# Side-chain changes in a minibinder directed at a Bacteroidota cadherin domain-containing protein

A protein surface that mixes exposed aromatic and aliphatic side chains with aspartates and an open strand edge poses a problem of balance. A binder has to cover the nonpolar groups while leaving the carboxylates and backbone amides either paired or in water. The target here, a cadherin domain-containing protein from Bacteroidota, presents such a surface to a 73-residue minibinder.

Target sequence: MSTIEDDLLPGIDIEPEIELLSVSASQVMAYEDPLVFKIKYLDGDGDLGTEDPDDYTIELVDQRDPGLLIFLYHLSPRAPLNASIAIQGELDIVLDHTILLNAANNAETTTFTLRIRDRAGHWSNTAESGVVTVVE

Starting binder: MKRFRKIIDLKDIELMKEFYKKAYLLKQRRKNGELDATIRFKPRKGYYEIIVEDENGTLTDEDLLGAELIEYQ

Backbone model:
Amino acid sequence: MSTIEDDLLPGIDIEPEIELLSVSASQVMAYEDPLVFKIKYLDGDGDLGTEDPDDYTIELVDQRDPGLLIFLYHLSPRAPLNASIAIQGELDIVLDHTILLNAANNAETTTFTLRIRDRAGHWSNTAESGVVTVVE
Amino acid sequence: MKRFRKIIDLKDIELMKEFYKKAYLLKQRRKNGELDATIRFKPRKGYYEIIVEDENGTLTDEDLLGAELIEYQ
């Protein structure tokens, strides 16, 4: 009982949490218009972000093909590396292009999911966008 | 396992379109069980760095518009 209860302690959450605050548009032209995803993050021990720019800890997935359309981003440290403090903040995640996955379509719809990972390897909850329409 | 790297400038829309046509064909092959490969897009300033990992090593650079083979095991 007591060891399990450590995972339930209020006010300390060693896993990051995110909330999708906005998406810049609900309709975009394929290959031309970007989408900007604004997220809020909470991390109870402040271990978000890495110094190595090749260590990708943000994942954006286009749900039309979640095994194929995966976009990875680097996040710089949000707090000093040797600190264990609660942090929160906002991030803009930019997808510069969207696509028509099937070239025969004049329009397609999708949603996007986002999650982030801390330095300990813990993934956040998954945040999901509303429907985005991609047009030719 | 093979790992390929392709760089596509965001302003090169025609190459980007051709790459996504290849990605669509890979999706169909993966759906049919003919391929075990992943594509990851790494947005950079002004370009996408695209990493393709092919577990069974059946893809060629021609399948990927001349992508650079960066690892082969």

All structures and binding outcomes below are computed predictions, not measurements.

In the starting model, the binder's first helix lies against target Tyr31, Ile99 and Leu101, and its second strand pairs with target Ile70 and Leu72. Each step alters the template, meaning the best design so far. Changes are always in the binder, and target residues are marked as such.

## 1. Leu10→Lys

In the model, Leu10→Lys renders the binder much less sticky toward the target. Leu10, in a loop, rests against target Asp96 and His97. Lysine forms a salt bridge with the aspartate but leaves the histidine, while binder Tyr48 loses its packing on target Phe71 and its hydrogen bond to the target His97 backbone. In this template, the new ion pair apparently does not make up for the disturbance around it.

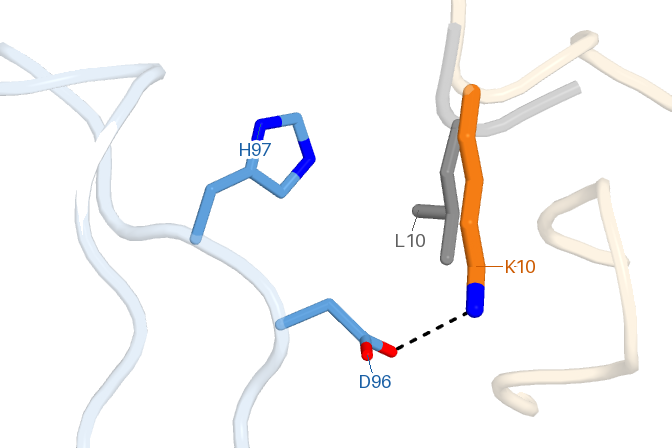
Leu10→Lys beside target Asp96 and His97, with the old side chain gray, the new one orange and target residues blue. In every panel, a dashed line is a polar contact in that particular model; only those that persist from model to model count as bonds in the text.

## 2. Lys17→Val and Tyr48→His

With Lys17→Val and Tyr48→His, predicted association deteriorates sharply. In the template, helical Lys17 lies against target Tyr31, and Tyr48, on the third strand, meets target Phe71 and the His97 backbone. Valine is shorter and less suited to a helix, and histidine offers a smaller, more polar ring. Either could matter, but the variant cannot be placed reliably on the target.

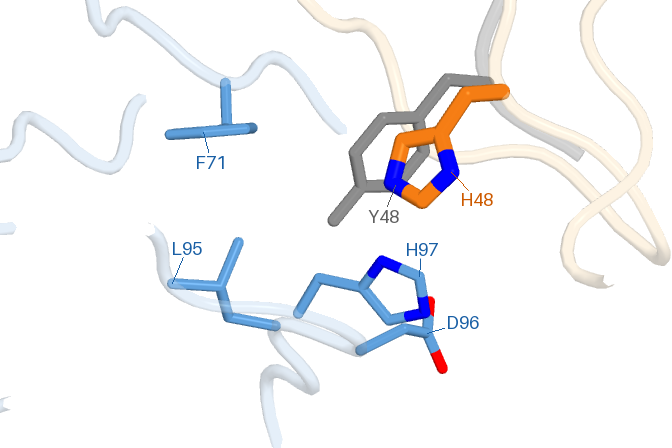
Tyr48→His, overlaid on the earlier pose, near target Phe71, Leu95, Asp96 and His97.

## 3. Arg30→His and Glu49→Asp

Arg30→His with Glu49→Asp is predicted to be a setback. From the helix, Arg30 forms a salt bridge with target Asp65 and a hydrogen bond to the target Gly67 backbone, while Glu49, on the third strand, only grazes target Tyr56. Neither replacement keeps a stable contact, although binder Ala23 now meets target Leu68. The shorter, mostly neutral histidine may contribute, but its effect is not isolated.

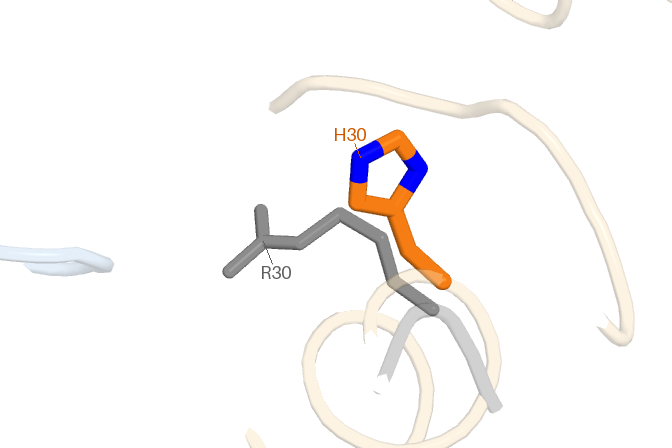
Arg30→His, with the old binder overlaid on the new pose and no target residue close enough to draw.

## 4. Tyr20→Arg, Lys42→Met and Arg44→Phe

If the binder undergoes Tyr20→Arg, Lys42→Met and Arg44→Phe, the complex is expected to form far less readily. Helical Tyr20 covers target Tyr31 and Ile99. On the second strand, Lys42 lies along target Tyr56 and Leu72, and Arg44 pairs with target Asp54 and hydrogen-bonds to target Tyr56. The changes bring charge to a nonpolar patch and remove it beside a carboxylate. No dependable pose emerges to suggest which matters more.

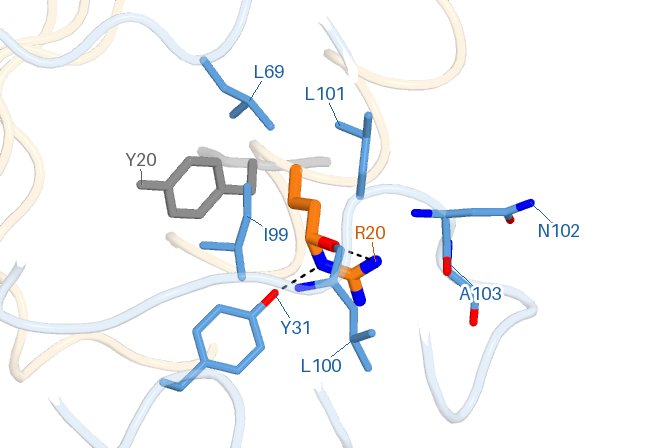
Tyr20→Arg among target Tyr31, Leu69 and Ile99 through Ala103.

## 5. Lys17→Tyr

For Lys17→Tyr, predicted binding is much lower. Lysine can lay its flexible methylene chain against the ring of target Tyr31 while keeping its charge in water. A bulky, rigid tyrosine may not fit that arrangement. The loss belongs to this change alone, although the variant's uncertain placement leaves the mechanism open.

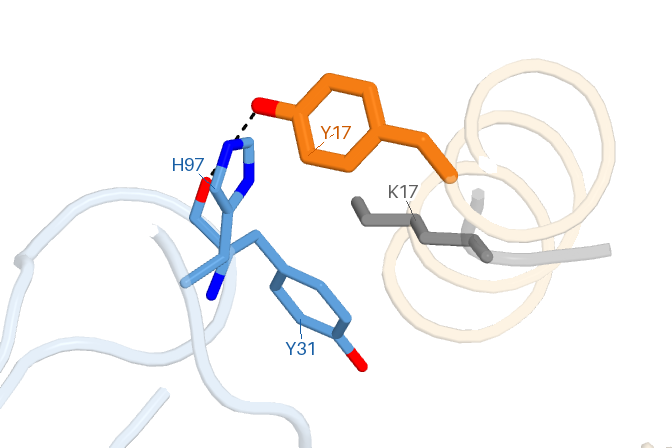
Lys17→Tyr near target Tyr31 and His97.

## 6. Met16→Leu

Met16→Leu gives a predicted better binder than the template. Both residues pack from the helix against target Tyr31. Elsewhere, binder Ala23 gains contact with target Leu68, and binder Tyr48 loses its hydrogen bond to the target His97 backbone. Leucine is less flexible than methionine and may seat the helix better, though the contacts offer no clear explanation. This variant becomes the template.

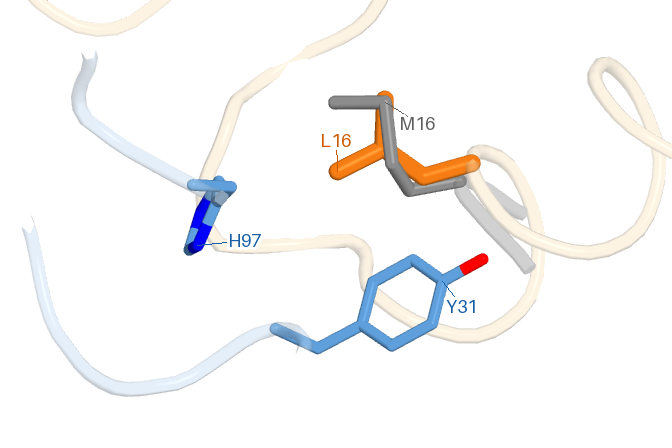
Met16→Leu near target Tyr31 and His97.

## 7. Leu10→Val, Leu16→Phe and Lys17→Gly

Together, Leu10→Val, Leu16→Phe and Lys17→Gly render the modelled binder far less sticky. Template Leu10 touches target Asp96 and His97 and hydrogen-bonds to the latter through its backbone, while Leu16 and Lys17 both meet target Tyr31. Valine shortens the loop side chain, phenylalanine adds bulk, and glycine removes a packing surface and tends to loosen helices. Any could contribute, and the variant has no well-defined pose.

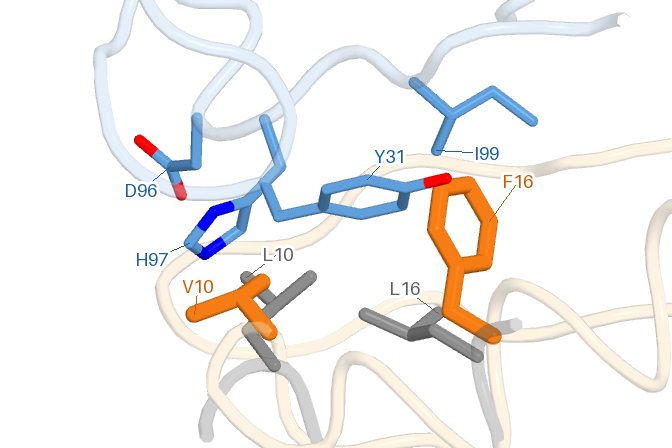
Leu10→Val and Leu16→Phe with target Tyr31, Asp96, His97 and Ile99.

## 8. Leu10→Ile and Lys42→Gln

With Leu10→Ile and Lys42→Gln, computed association deteriorates greatly. Isoleucine moves the side-chain branch closer to the backbone in the loop facing target Asp96 and His97. Glutamine removes the charge from a strand residue lying on target Tyr56. The modelled complex is too uncertain to show what either does.

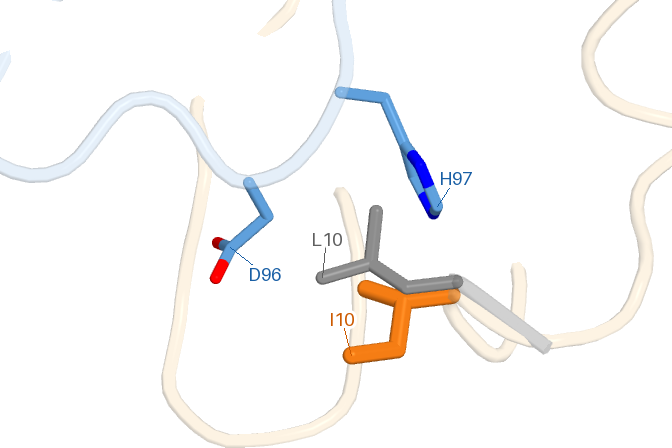
Leu10→Ile, overlaid on the earlier pose, beside target Asp96 and His97.

## 9. Leu10→Ile and Arg30→Lys

Leu10→Ile with Arg30→Lys is predicted to be a large setback. Ile10 still touches target Asp96 and keeps its backbone hydrogen bond to target His97, but no longer packs against that histidine. Lys30 loses arginine's bond to target Gly67 and finds no stable partner. Isoleucine is common to this step and the previous one, which suggests, without proving, that β-branching suits this loop poorly.

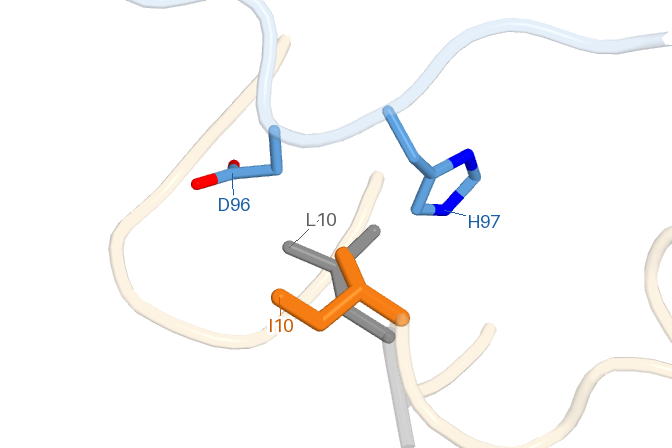
Leu10→Ile beside target Asp96 and His97.

## 10. Leu10→Ala and Tyr20→Arg

If the binder takes on Leu10→Ala and Tyr20→Arg, the complex is expected to form much less readily. Alanine offers little surface to target Asp96 and His97, and arginine replaces a ring nestled among target Tyr31, Leu69 and Ile99. Lost nonpolar packing is a plausible cause, although there is no trustworthy pose to confirm it.

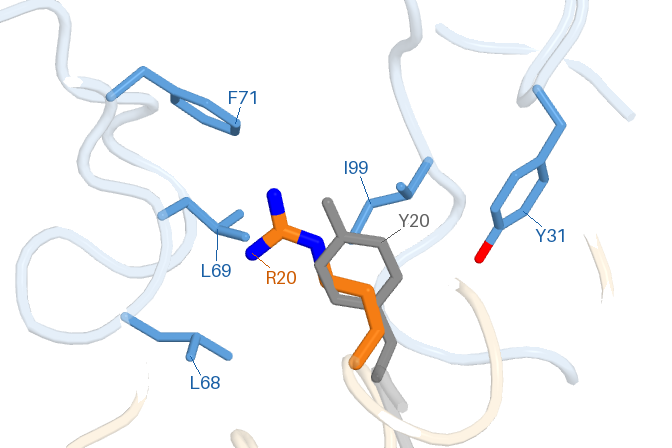
Tyr20→Arg, overlaid on the earlier pose, with target Tyr31, Leu68, Leu69, Phe71 and Ile99.

## 11. Arg30→Gln and Pro43→Gln

For Arg30→Gln with Pro43→Gln, predicted binding is higher. Pro43, on the second strand, packs against target Phe71 and Tyr73 but has no amide hydrogen to donate. Gln43 keeps the tyrosine contact, pairs its backbone with target Leu72 and hydrogen-bonds to target Asp96. Gln30 gives up the bond to target Gly67 and merely brushes target Leu68.

Along the helix, binder Tyr24 gains packing and a hydrogen bond with target Asn102, and binder Lys27 bonds to the target Arg64 backbone. Binder Leu10 and Ala23 lose their packing. Extended strand pairing is an attractive explanation, though neither change is tested alone. Both enter the template.

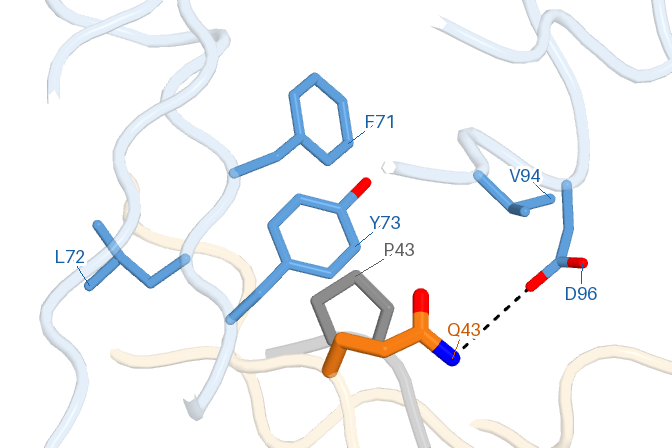
Pro43→Gln with target Phe71, Leu72, Tyr73, Val94 and Asp96.

## 12. Ala23→Leu, Ala37→Val and Ile39→Ala

Ala23→Leu, Ala37→Val and Ile39→Ala give a binder expected to surpass the template. All three sit near target Leu68. On the second strand, Val37 packs against it where alanine only grazed, and Ala39 retains both that contact and backbone pairing with target Gly67. Helical residue 23 remains marginal, and binder Phe41 loses contact with target Leu69. Redistributing nonpolar bulk may improve the fit around this target loop. All three changes are carried forward.

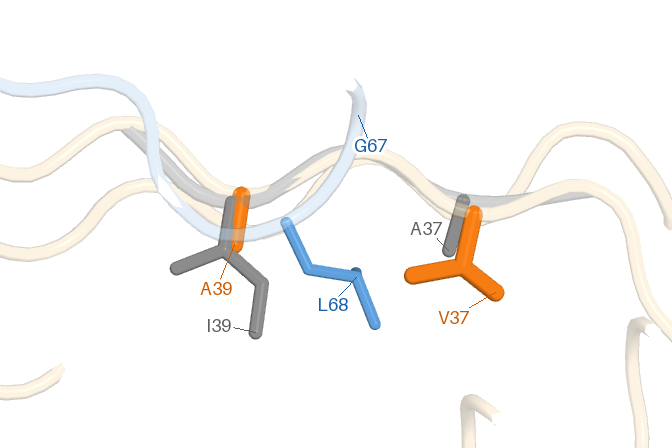
Ile39→Ala and Ala37→Val beside target Gly67 and Leu68.

## 13. Ile13→Val, Val37→Ala and Gln43→Arg

In the model, Ile13→Val, Val37→Ala and Gln43→Arg leave the binder about as sticky as before. Helical Val13 keeps target Tyr31 but loses target His97, and Ala37 scarcely reaches target Leu68. Arg43 preserves the strand pairing and adds a salt bridge to target Asp96, which binder Leu10 also touches again. Gains and losses may cancel, and the template is retained.

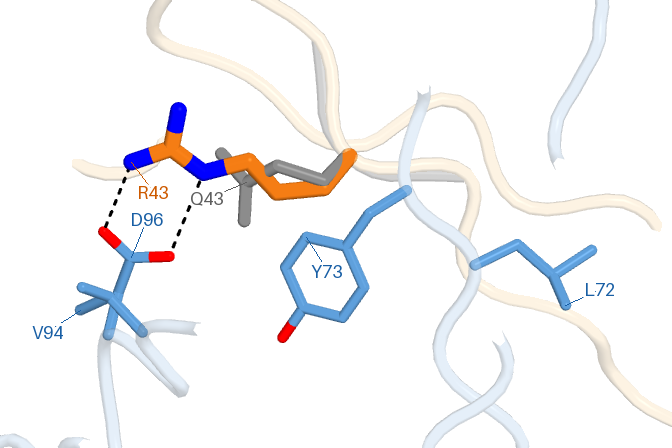
Gln43→Arg with target Leu72, Tyr73, Val94 and Asp96.

## 14. Leu10→Trp, Tyr20→Arg and Lys42→Glu

With Leu10→Trp, Tyr20→Arg and Lys42→Glu, predicted association deteriorates markedly. Trp10 adds packing on target Phe71 and His97, and Glu42 touches target Leu72 as well as Tyr56. Arg20 leaves target Leu69, hydrogen-bonds to target Tyr31 instead of packing on it, and lies along target Ile99, Leu100, Leu101 and Ala103. Binder Leu16 regains target Tyr31, while binder Ile13 loses target His97.

Added contacts need not be favorable ones. Arg20 again accompanies a large loss, suggesting that this patch prefers the ring, though glutamate on a strand near target Asp54 may also be costly.

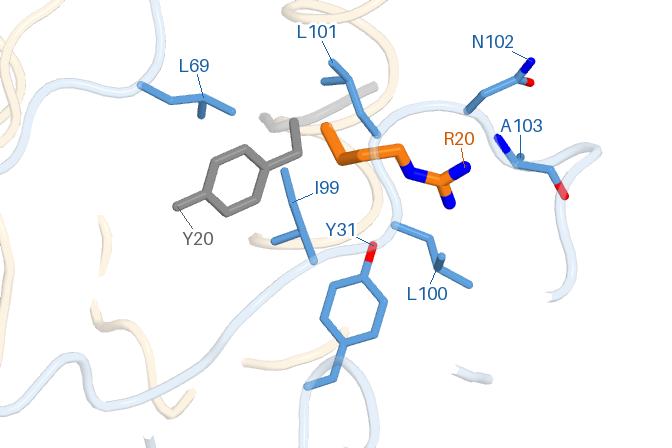
Tyr20→Arg with target Tyr31, Leu69 and Ile99 through Ala103.

## 15. Leu23→Ile, Arg44→Gln and Tyr48→Phe

The combination of Leu23→Ile, Arg44→Gln and Tyr48→Phe is predicted to be a wash. Ile23 settles against target Leu68, Gln44 keeps the hydrogen bond to target Tyr56 without the salt bridge to target Asp54, and Phe48 still meets target Phe71. That salt bridge and the Tyr48 hydroxyl thus seem dispensable in this combination. The template stands.

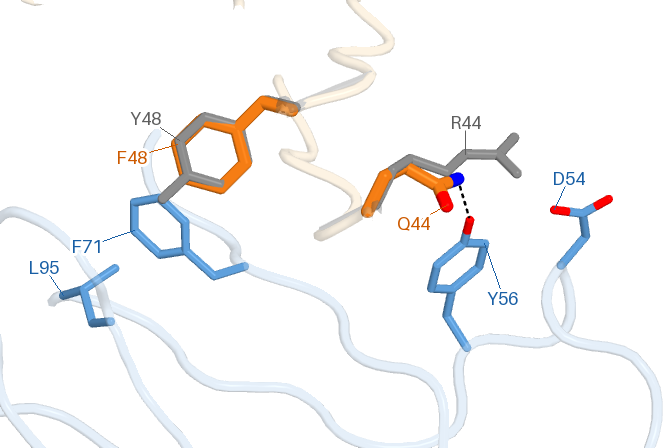
Arg44→Gln and Tyr48→Phe with target Asp54, Tyr56, Phe71 and Leu95.

## 16. Lys21→Met and Lys27→Glu

After Lys21→Met and Lys27→Glu, the complex is expected to form about as readily. Helical Lys21 hardly reaches target Ala103, and methionine makes no lasting contact. Lys27 pairs with target Asp65 and lies on target Leu101, whereas Glu27 sets a negative charge against that aspartate. The contacts do not explain why this is tolerated. Neither change is kept.

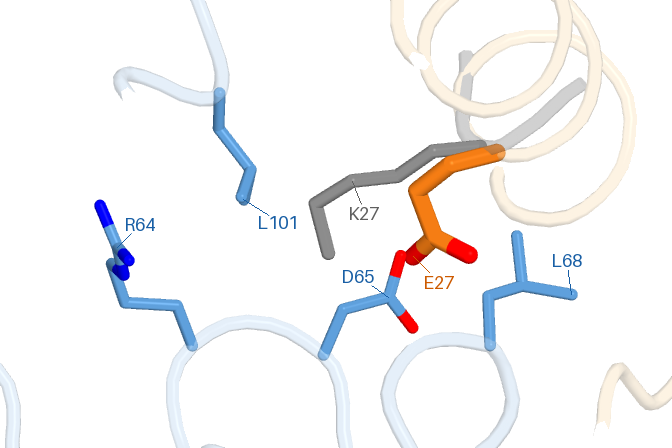
Lys27→Glu with target Arg64, Asp65, Leu68 and Leu101.

## 17. Leu10→Lys and Lys42→Phe

For Leu10→Lys with Lys42→Phe, computed binding is steady. Lys10 keeps the backbone bond to target His97, packs on it and target Asp96, and forms a salt bridge with the latter. Phe42 covers target Tyr56 and Leu72. Binder Leu16 and Gln43 gain packing on target Tyr31 and Leu72, respectively, and binder Tyr48 trades target Phe71 for a hydrogen bond to target His97.

The contrast with step 1 may arise because Leu10 now has no packing to lose, or because Phe42 compensates. The template is unchanged.

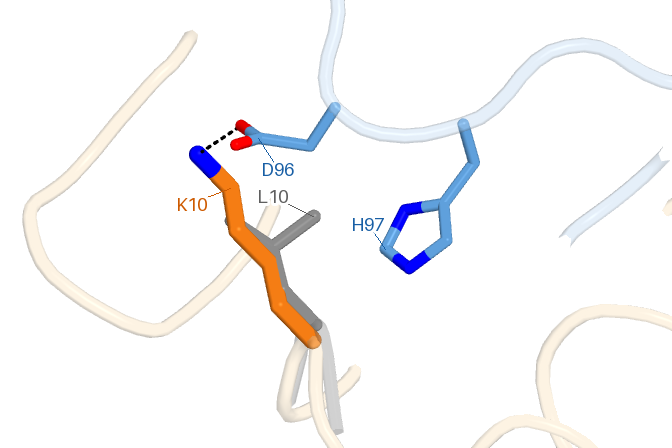
Leu10→Lys beside target Asp96 and His97.

## 18. Gln43→Ser

Gln43→Ser gives a binder predicted to be on par with the template. Serine preserves backbone pairing with target Leu72 and contact with target Tyr73, while binder Leu10 regains target Asp96. This supports the inference that the backbone matters more than the side chain at position 43. The template keeps glutamine.

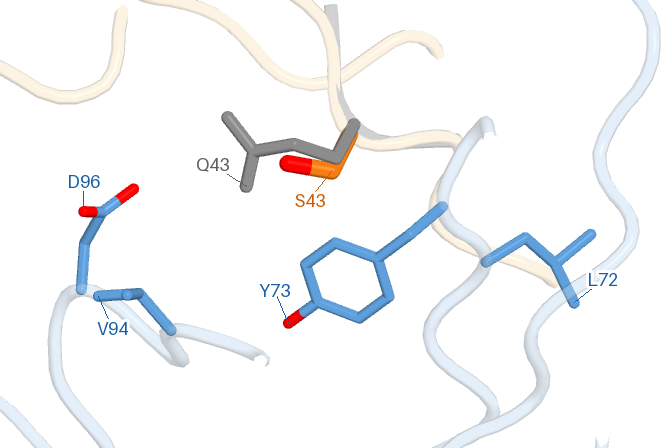
Gln43→Ser with target Leu72, Tyr73, Val94 and Asp96.

## The resulting design and the target's preferences

The best design is that of step 12, carrying Met16→Leu, Ala23→Leu, Arg30→Gln, Ala37→Val, Ile39→Ala and Pro43→Gln. It is predicted to bind far better than the starting design, with a confidently modelled interface.

Final binder: MKRFRKIIDLKDIELLKEFYKKLYLLKQRQKNGELDVTARFKQRKGYYEIIVEDENGTLTDEDLLGAELIEYQ

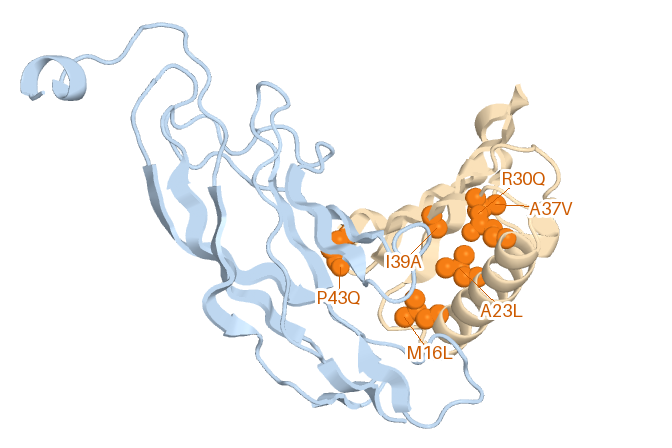
The final complex, with the target pale blue, the binder pale orange and side chains that differ from the start as orange spheres.

The predictions favor a binder strand whose backbone pairs with target Gly67, Ile70 and Leu72 through positions 39, 41 and 43. Position 43 appears to need an amide hydrogen, which glutamine, serine and arginine supply and proline lacks. In the favored design, Val37 and Ala39 fit around target Leu68, and aromatic rings at 41 and 48 cover target Phe71.

On the helix, the predictions favor leucine over methionine at 16, lysine at 17 against target Tyr31, and tyrosine at 20 over target Tyr31, Leu69 and Ile99. Binder Ile13 and Tyr24 extend this face. Replacing Lys17, placing arginine at 20 or placing a β-branched residue at 10 always accompanies a large predicted loss and is best avoided, although among these only Lys17→Tyr is tested alone. Salt bridges from positions 27, 43 and 44 come and go in combinations with little net effect, so the models appear to reward backbone pairing and nonpolar fit more than charge matching.